# Point mutations in a minibinder against a Faecalibacterium DUF3846 protein

The target is a DUF3846 domain-containing protein from unclassified Faecalibacterium.

Target sequence: MKGILIEPGKEPVVTTLPDSLWAIENRLGTRSEMIVLPRTPAVLFVGRYDGPIQPASLLNRTYRGRQLYGPILCYGWKSNNIQPLNKALQAEMLDRLKDTEVRV

Starting minibinder sequence: SVTESLKALYEKVKKLLAAANSGDAAKNLKKLFKMYTNDMFVIEAIVSEHGDNFTKDQAELAKKIFEILEKVHKRLVEIKASQ

In silico complex, binder last:
């Protein structure tokens, strides 16, 4: 489904993303954590790393003081489920994700 | 209420774990992964919306739900790897 991929050190891109939690975690290379954005029908999937400190080269974004490592996937979110990003949300989320601090 | 939602989800994930440990789990693997995905999305939505204001009991219920879902995930991955 249509979403946004952000790789460490790269600009956000609109692309086709996996449509199941299994496939999302395969894409992330690890178990995932969800960040449902307040007052926005969107969600971020980020890797969950249970080990020690991650390499600085994997630092991707910060969100409300929290460091996010590895690839980040952005989807639409409605009724407790992922949705494709519509064009308006694509434009909004590209802008909010363009810099290292994810804008709220 | 948030507590009633957590209690209902807790019972649901206990049933899901029982199904993942059953003799029929391999036959139903795709369905069980879908149920796991749904329950993960539900608990994450509750935590995202209400987690900052959880009572001690609500936080403990949420922790138990995540622990059960971790066991479900581990079991379903084991079954998938054996196929």
């Amino acid at each position: 489904m249509k979403g946004i991929l952000i790789e460490p050190g790269k600009e956000p891109v609109v692309t086709t993303l996996p449509d199941s939690l299994w496939a999302i975690e395969n894409r992330l290379g690890t178990r995932s954590e969800m960040i449902v954005l307040p007052r926005t029908p969107a969600v971020l999937f980020v890797g969950r790393y249970d080990g020690p400190i991650q390499p600085a080269s994997l630092l991707n974004r910060t969100y409300r003081g929290r460091q996010l490592y590895g690839p980040i996937l952005c989807y639409g979110w409605k009724s407790n489920n992922i949705q494709p990003l519509n064009k308006a949300l694509q434009a909004e989320m590209l802008d909010r994700l363009k810099d290292t601090e994810v804008r709220v | 209420s948030v507590t009633e939602s957590l209690k209902a989800l807790y019972e649901k994930v206990k049933k899901l774990l029982a199904a993942a440990n059953s003799g029929d789990a391999a036959k139903n693997l795709k369905k069980l992964f879908k149920m796991y995905t749904n329950d993960m999305f539900v608990i994450e939505a509750i935590v995202s919306e209400h987690g900052d204001n959880f009572t001690k009991d609500q936080a403990e219920l949420a922790k138990k739900i995540f622990e059960i879902l971790e066991k479900v995930h581990k079991r379903l991955v084991e079954i998938k790897a054996s196929q």

All structures and outcomes below are computed predictions, and none has been confirmed by experiment.

(1) E70W replaces Glu70 in binder helix 3, which forms salt bridges with target Arg31 and Arg48. The mutant is predicted to underperform the running best, here the starting design. It has no reliable placement on the target, plausibly because a bulky, neutral indole cannot offset the charge of the arginines.

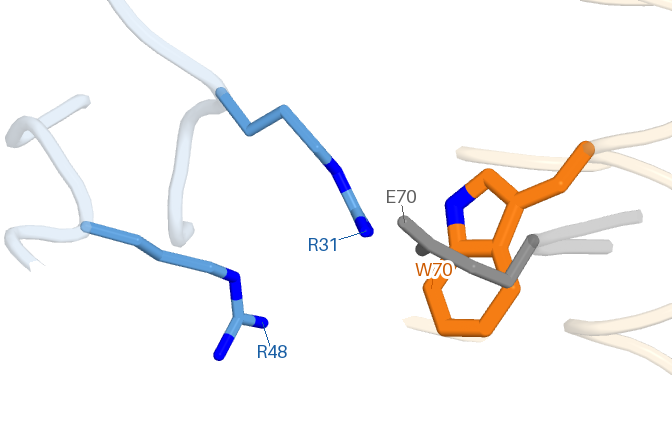
E70W is shown beside target Arg31 and Arg48, with the old side chain in gray, the new one in orange and target residues in blue. Throughout, dashed lines are the polar contacts of just the one model drawn; the text counts only contacts that most of the models share.

(2) F41Y adds a hydroxyl to Phe41 in binder helix 2, whose ring lies among target Met34, Phe45, Trp77, Asn81 and Ile82. The mutant is expected to fall short of the running best in binding. Its docking is uncertain, so no contacts explain the result. In this sequence background, the largely hydrophobic pocket may accommodate the hydroxyl poorly.

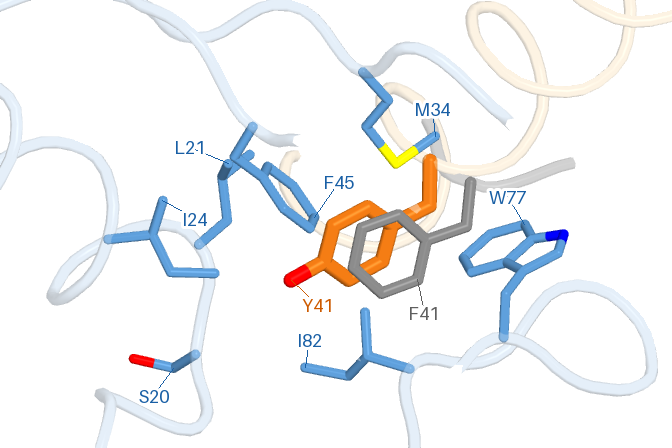
F41Y is shown with target residues including Leu21, Met34, Phe45, Trp77 and Ile82.

(3) F41L exchanges the same binder ring, in the pocket around target Phe45 and Trp77, for an aliphatic side chain. This yields a looser predicted binder. No dependable pose emerges, which suggests that hydrophobicity alone is insufficient and that the pocket prefers a broad, flat ring.

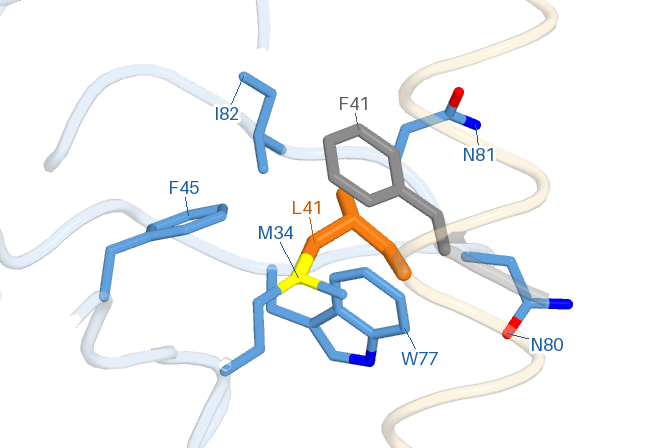
F41L is shown with target Met34, Phe45, Trp77, Asn80, Asn81 and Ile82.

(4) F33M replaces Phe33 in binder helix 2, which rests against target Trp22. The mutant is predicted to outperform the running best by a wide margin, and F33M is carried forward. Met33 keeps the packing and adds a backbone hydrogen bond to target Trp22, which also gains a hydrogen bond from binder Thr37 and contacts with binder Tyr36 and His73. Binder Tyr36 leaves target Leu21, and binder Lys80 leaves Trp22. The flexible methionine probably lets the indole settle more closely against both helices.

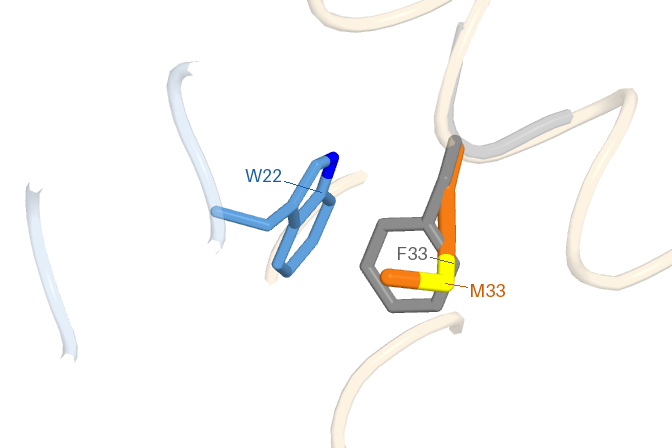
F33M is shown with target Trp22.

(5) E70D and L76F together alter binder helix 3, where Glu70 pairs with target Arg31 and Arg48 and Leu76 touches target Trp22. The mutant is expected to bind less well than the running best. Asp70 reaches only Arg31, while Phe76 still meets Trp22. That tryptophan loses its hydrogen bonds to binder Met33 and Thr37 and regains binder Lys80, and binder Tyr36 shifts from it back to target Leu21. The arrangement gained with F33M appears undone, although this mutant alone cannot show which mutation is responsible.

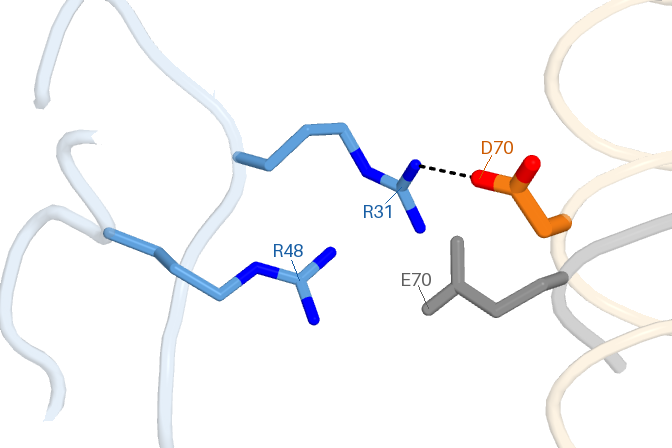
E70D is shown with target Arg31 and Arg48.

(6) E70D alone shortens the binder side chain that bridges target Arg31 and Arg48. It yields a binder predicted to be about equivalent to the running best, and Glu70 is kept. Asp70 holds both salt bridges, so charge seems to matter more than length. By inference, the preceding loss arises from L76F or from the combination.

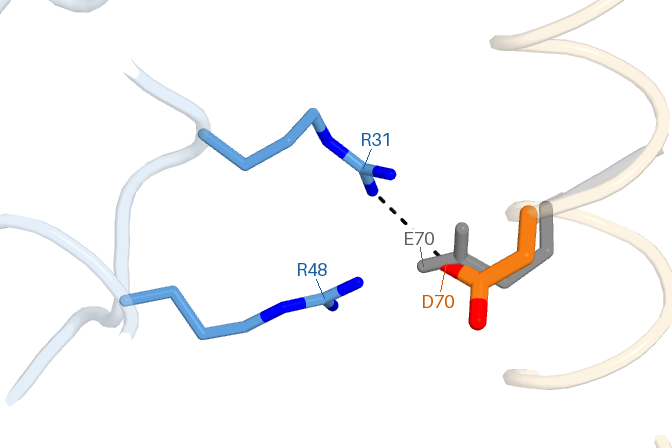
The single mutation E70D is shown with target Arg31 and Arg48.

(7) E44F replaces Glu44 in binder helix 2, which lies against target Met34. The mutant roughly matches the running best in the prediction and is not retained. Phe44 spreads over target Leu21, Glu33 and Met34, but binder Phe41 loses its contact with Met34, and binder His73 its hydrogen bond to target Arg31. The gains and losses may cancel.

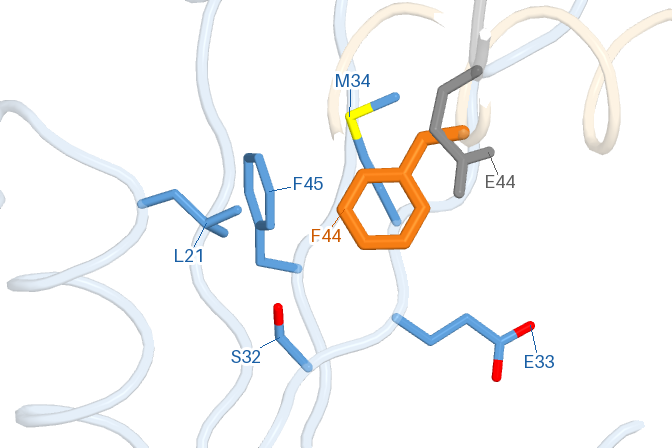
E44F is shown with target Leu21, Ser32, Glu33, Met34 and Phe45.

(8) Y36L and L76Q change two binder residues that flank target Trp22, Tyr36 in helix 2 and Leu76 in helix 3. The mutant is expected to fall far short of the running best in binding. It cannot be placed on the target with confidence. Removing a ring and making a leucine polar could each erode the hydrophobic surroundings of the indole, but their effects are not separated here.

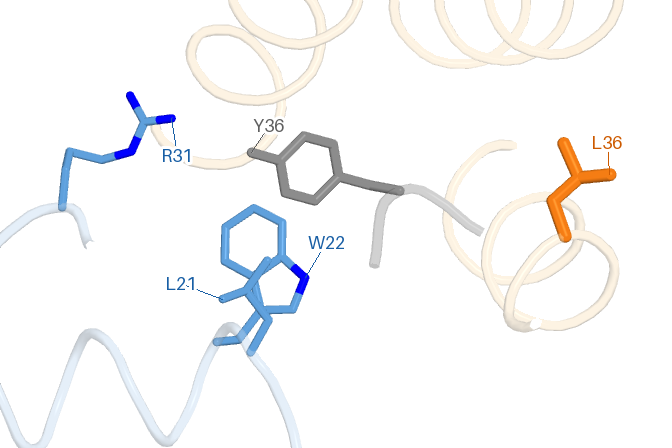
Y36L is shown with target Leu21, Trp22 and Arg31, with the mutant laid onto the earlier design's pose.

(9) F41I replaces binder Phe41, which in the running best contacts target Leu21, Met34, Phe45, Trp77, Asn81 and Ile82. The mutation yields a much looser predicted binder. No trustworthy complex results. As with leucine, the likely cause is a pocket left underfilled, and branching close to the backbone may worsen the fit.

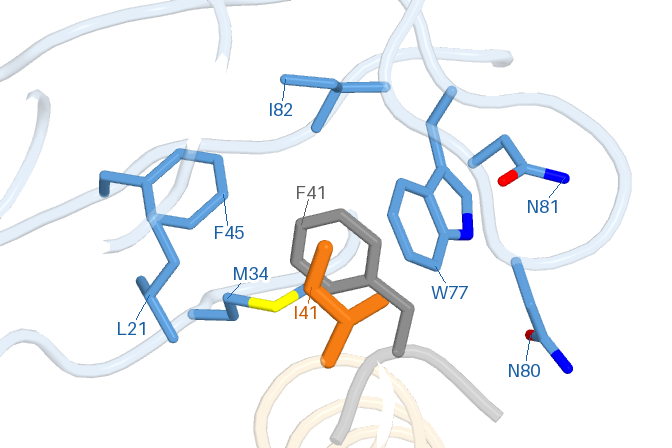
F41I is shown with target residues including Leu21, Met34, Phe45, Trp77 and Ile82.

(10) F41R puts a charged side chain in place of the binder ring that sits against target Met34, Phe45, Trp77 and their neighbors. The mutant is predicted to underperform the running best severely. Its binding mode is again unresolved. Burying a guanidinium among mostly nonpolar residues, with no acidic partner, is probably costly.

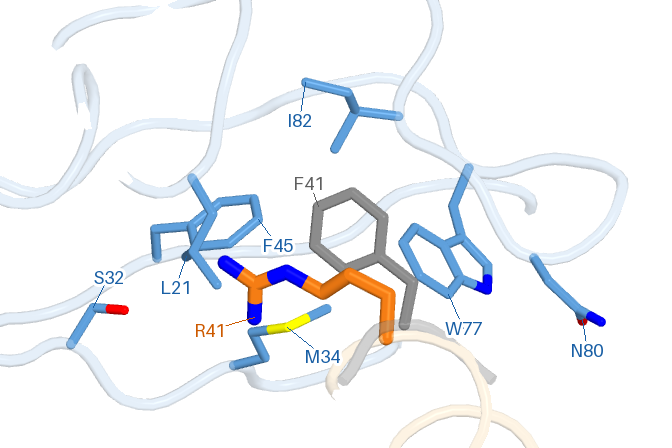
F41R is shown with target residues including Leu21, Met34, Phe45 and Trp77, with the mutant laid onto the earlier design's pose.

(11) E44Q and E49V remove two negative charges from binder helix 2, where Glu44 touches target Met34 and Glu49 has no persistent target contact. The mutant is expected to surpass the running best in binding, and both mutations are carried forward. Gln44 stays against Met34 and hydrogen bonds to its backbone, while Val49 meets target Val36. An amide can donate a hydrogen bond to this target strand where a carboxylate cannot, and valine adds nonpolar surface. Either or both may account for the gain.

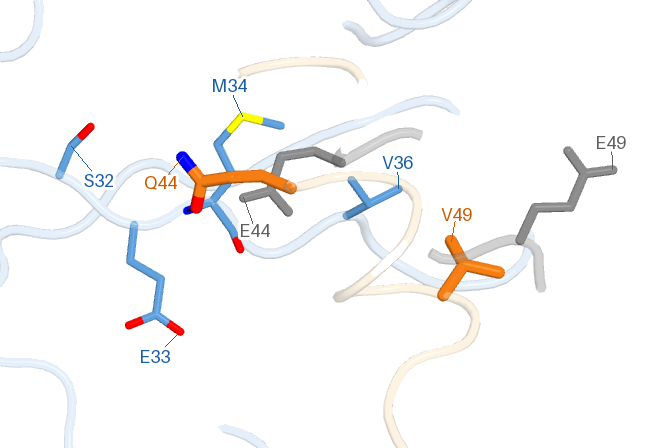
E44Q and E49V are shown with target Ser32, Glu33, Met34 and Val36.

(12) V49W enlarges binder Val49, the new neighbor of target Val36. It yields a looser modelled binder, so valine stays. Trp49 only grazes target Val36 and Arg39, suggesting that the large indole cannot reproduce the close fit of a compact side chain.

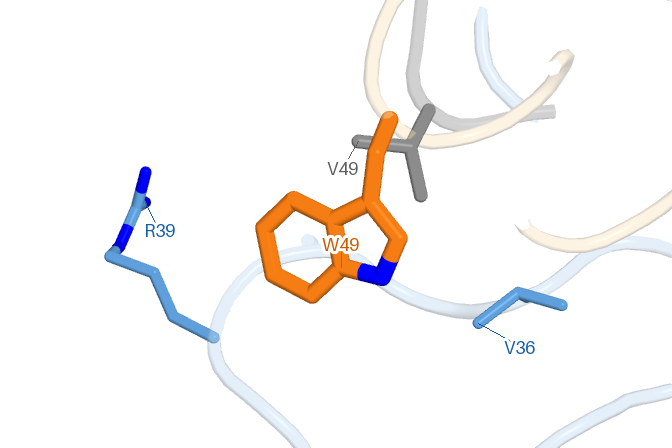
V49W is shown with target Val36 and Arg39.

(13) V42T swaps a methyl for a hydroxyl on Val42 in binder helix 2, which leans on target Asn80. The mutant is computed to underperform the running best. Thr42 makes only marginal contact with Asn80 and gains no hydrogen bond. Reduced packing, or the lower helix propensity typical of such polar branched residues, may contribute.

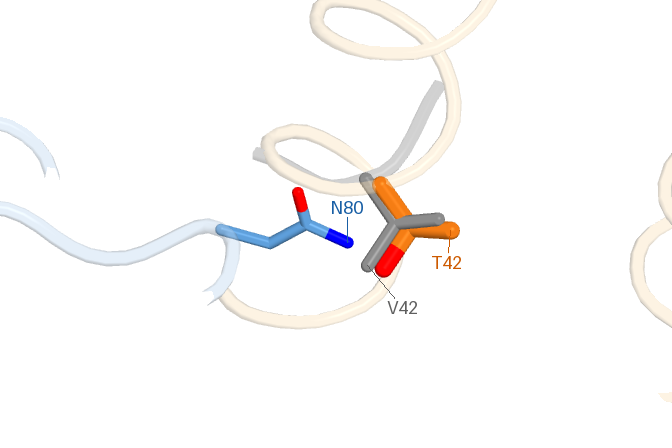
V42T is shown with target Asn80.

(14) M33I replaces binder Met33, which engages target Trp22 through packing and a backbone hydrogen bond. The mutant is expected to fall short of the running best in binding. Ile33 still touches Trp22, but the hydrogen bonds from its own backbone and from binder Thr37 are absent, as they are with Phe33. A slender, unbranched side chain seems to seat the indole better than either a ring or a branched one.

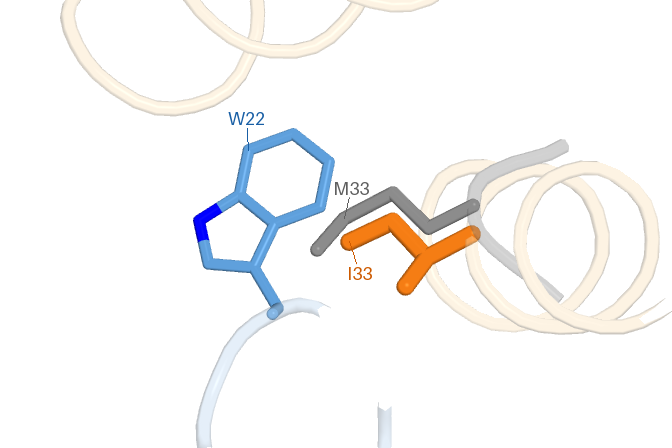
M33I is shown with target Trp22.

(15) Y36M replaces binder Tyr36, which lies against target Trp22 and hydrogen bonds to target Arg31. This yields a far weaker predicted binder. Met36 keeps no stable contact with the target. Binder Met33 and Thr37 also lose their hydrogen bonds to Trp22, and Thr37 parts from target Leu21. The tyrosine probably braces this whole region, a reading consistent with the mutant containing Y36L.

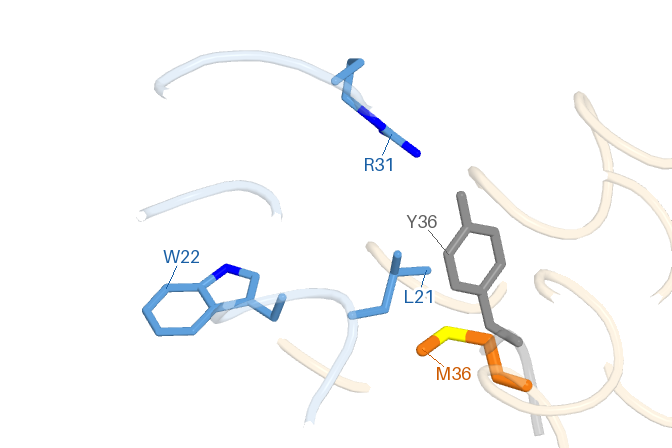
Y36M is shown with target Leu21, Trp22 and Arg31.

(16) F41Y is now applied to a binder carrying F33M, E44Q and E49V, in which Phe41 contacts target Leu21, Met34, Phe45, Trp77, Asn81 and Ile82. The mutant is predicted to outperform the running best, and F41Y is retained. Tyr41 keeps these contacts except Ile82 and forms no new hydrogen bond, so the contacts do not explain the gain. The contrast with mutant 2 suggests that the intervening mutations seat the ring in a way that accommodates the hydroxyl.

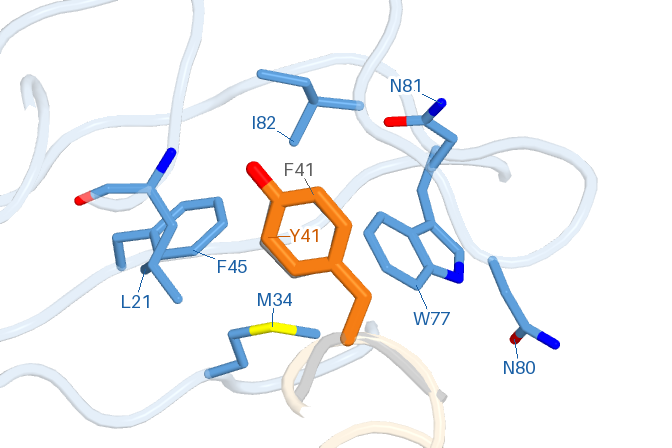
F41Y is shown with target Leu21, Met34, Phe45, Trp77, Asn80, Asn81 and Ile82.

(17) T37R replaces Thr37 in binder helix 2, which touches target Leu21 and hydrogen bonds to target Trp22. The mutant is expected to bind far less well than the running best. Arg37 still contacts Leu21, but neither it nor the backbone of binder Met33 hydrogen bonds to Trp22. The long, charged side chain lacks threonine's closely held hydroxyl and may also displace the indole.

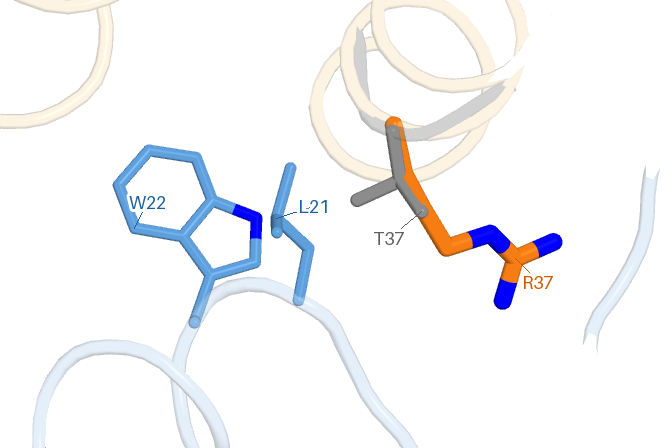
T37R is shown with target Leu21 and Trp22.

The best design overall is mutant 16, which carries F33M, F41Y, E44Q and E49V. It ranks far above the starting design, and its interface is predicted with confidence.

Final sequence: SVTESLKALYEKVKKLLAAANSGDAAKNLKKLMKMYTNDMYVIQAIVSVHGDNFTKDQAELAKKIFEILEKVHKRLVEIKASQ

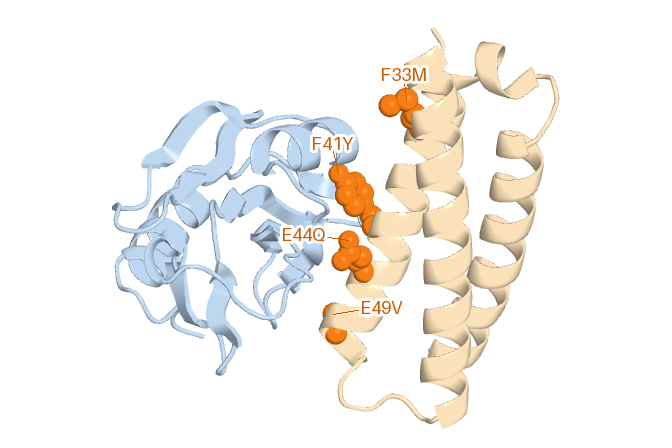
The whole final complex is shown with the target in pale blue, the binder in pale orange and the side chains that differ from the start as orange spheres.

The predictions favor a binder that encloses target Trp22 and fills the pocket lined by target Leu21, Met34, Phe45 and Trp77. Around Trp22, they favor a flexible methionine at binder position 33, a tyrosine at 36 and a small hydrogen-bonding threonine at 37. Binder Leu76 is best kept, although it is varied only in double mutants. The pocket calls for an aromatic ring at binder position 41, with phenylalanine preferred in the starting background and tyrosine in the final one.

Beyond these sites, the predictions favor an acidic residue at binder position 70, facing target Arg31 and Arg48, and a valine at 42, against target Asn80. Binder Gln44 and Val49 are favored as a pair along the target strand bearing Met34 and Val36. Binder Met40, Ser48, His73 and Val77 also line the interface but are untested. The binder substitutions to avoid, by these predictions, are aliphatic or basic residues at 41, phenylalanine or isoleucine at 33, loss of the ring at 36, arginine at 37, threonine at 42, and tryptophan at 49 or 70.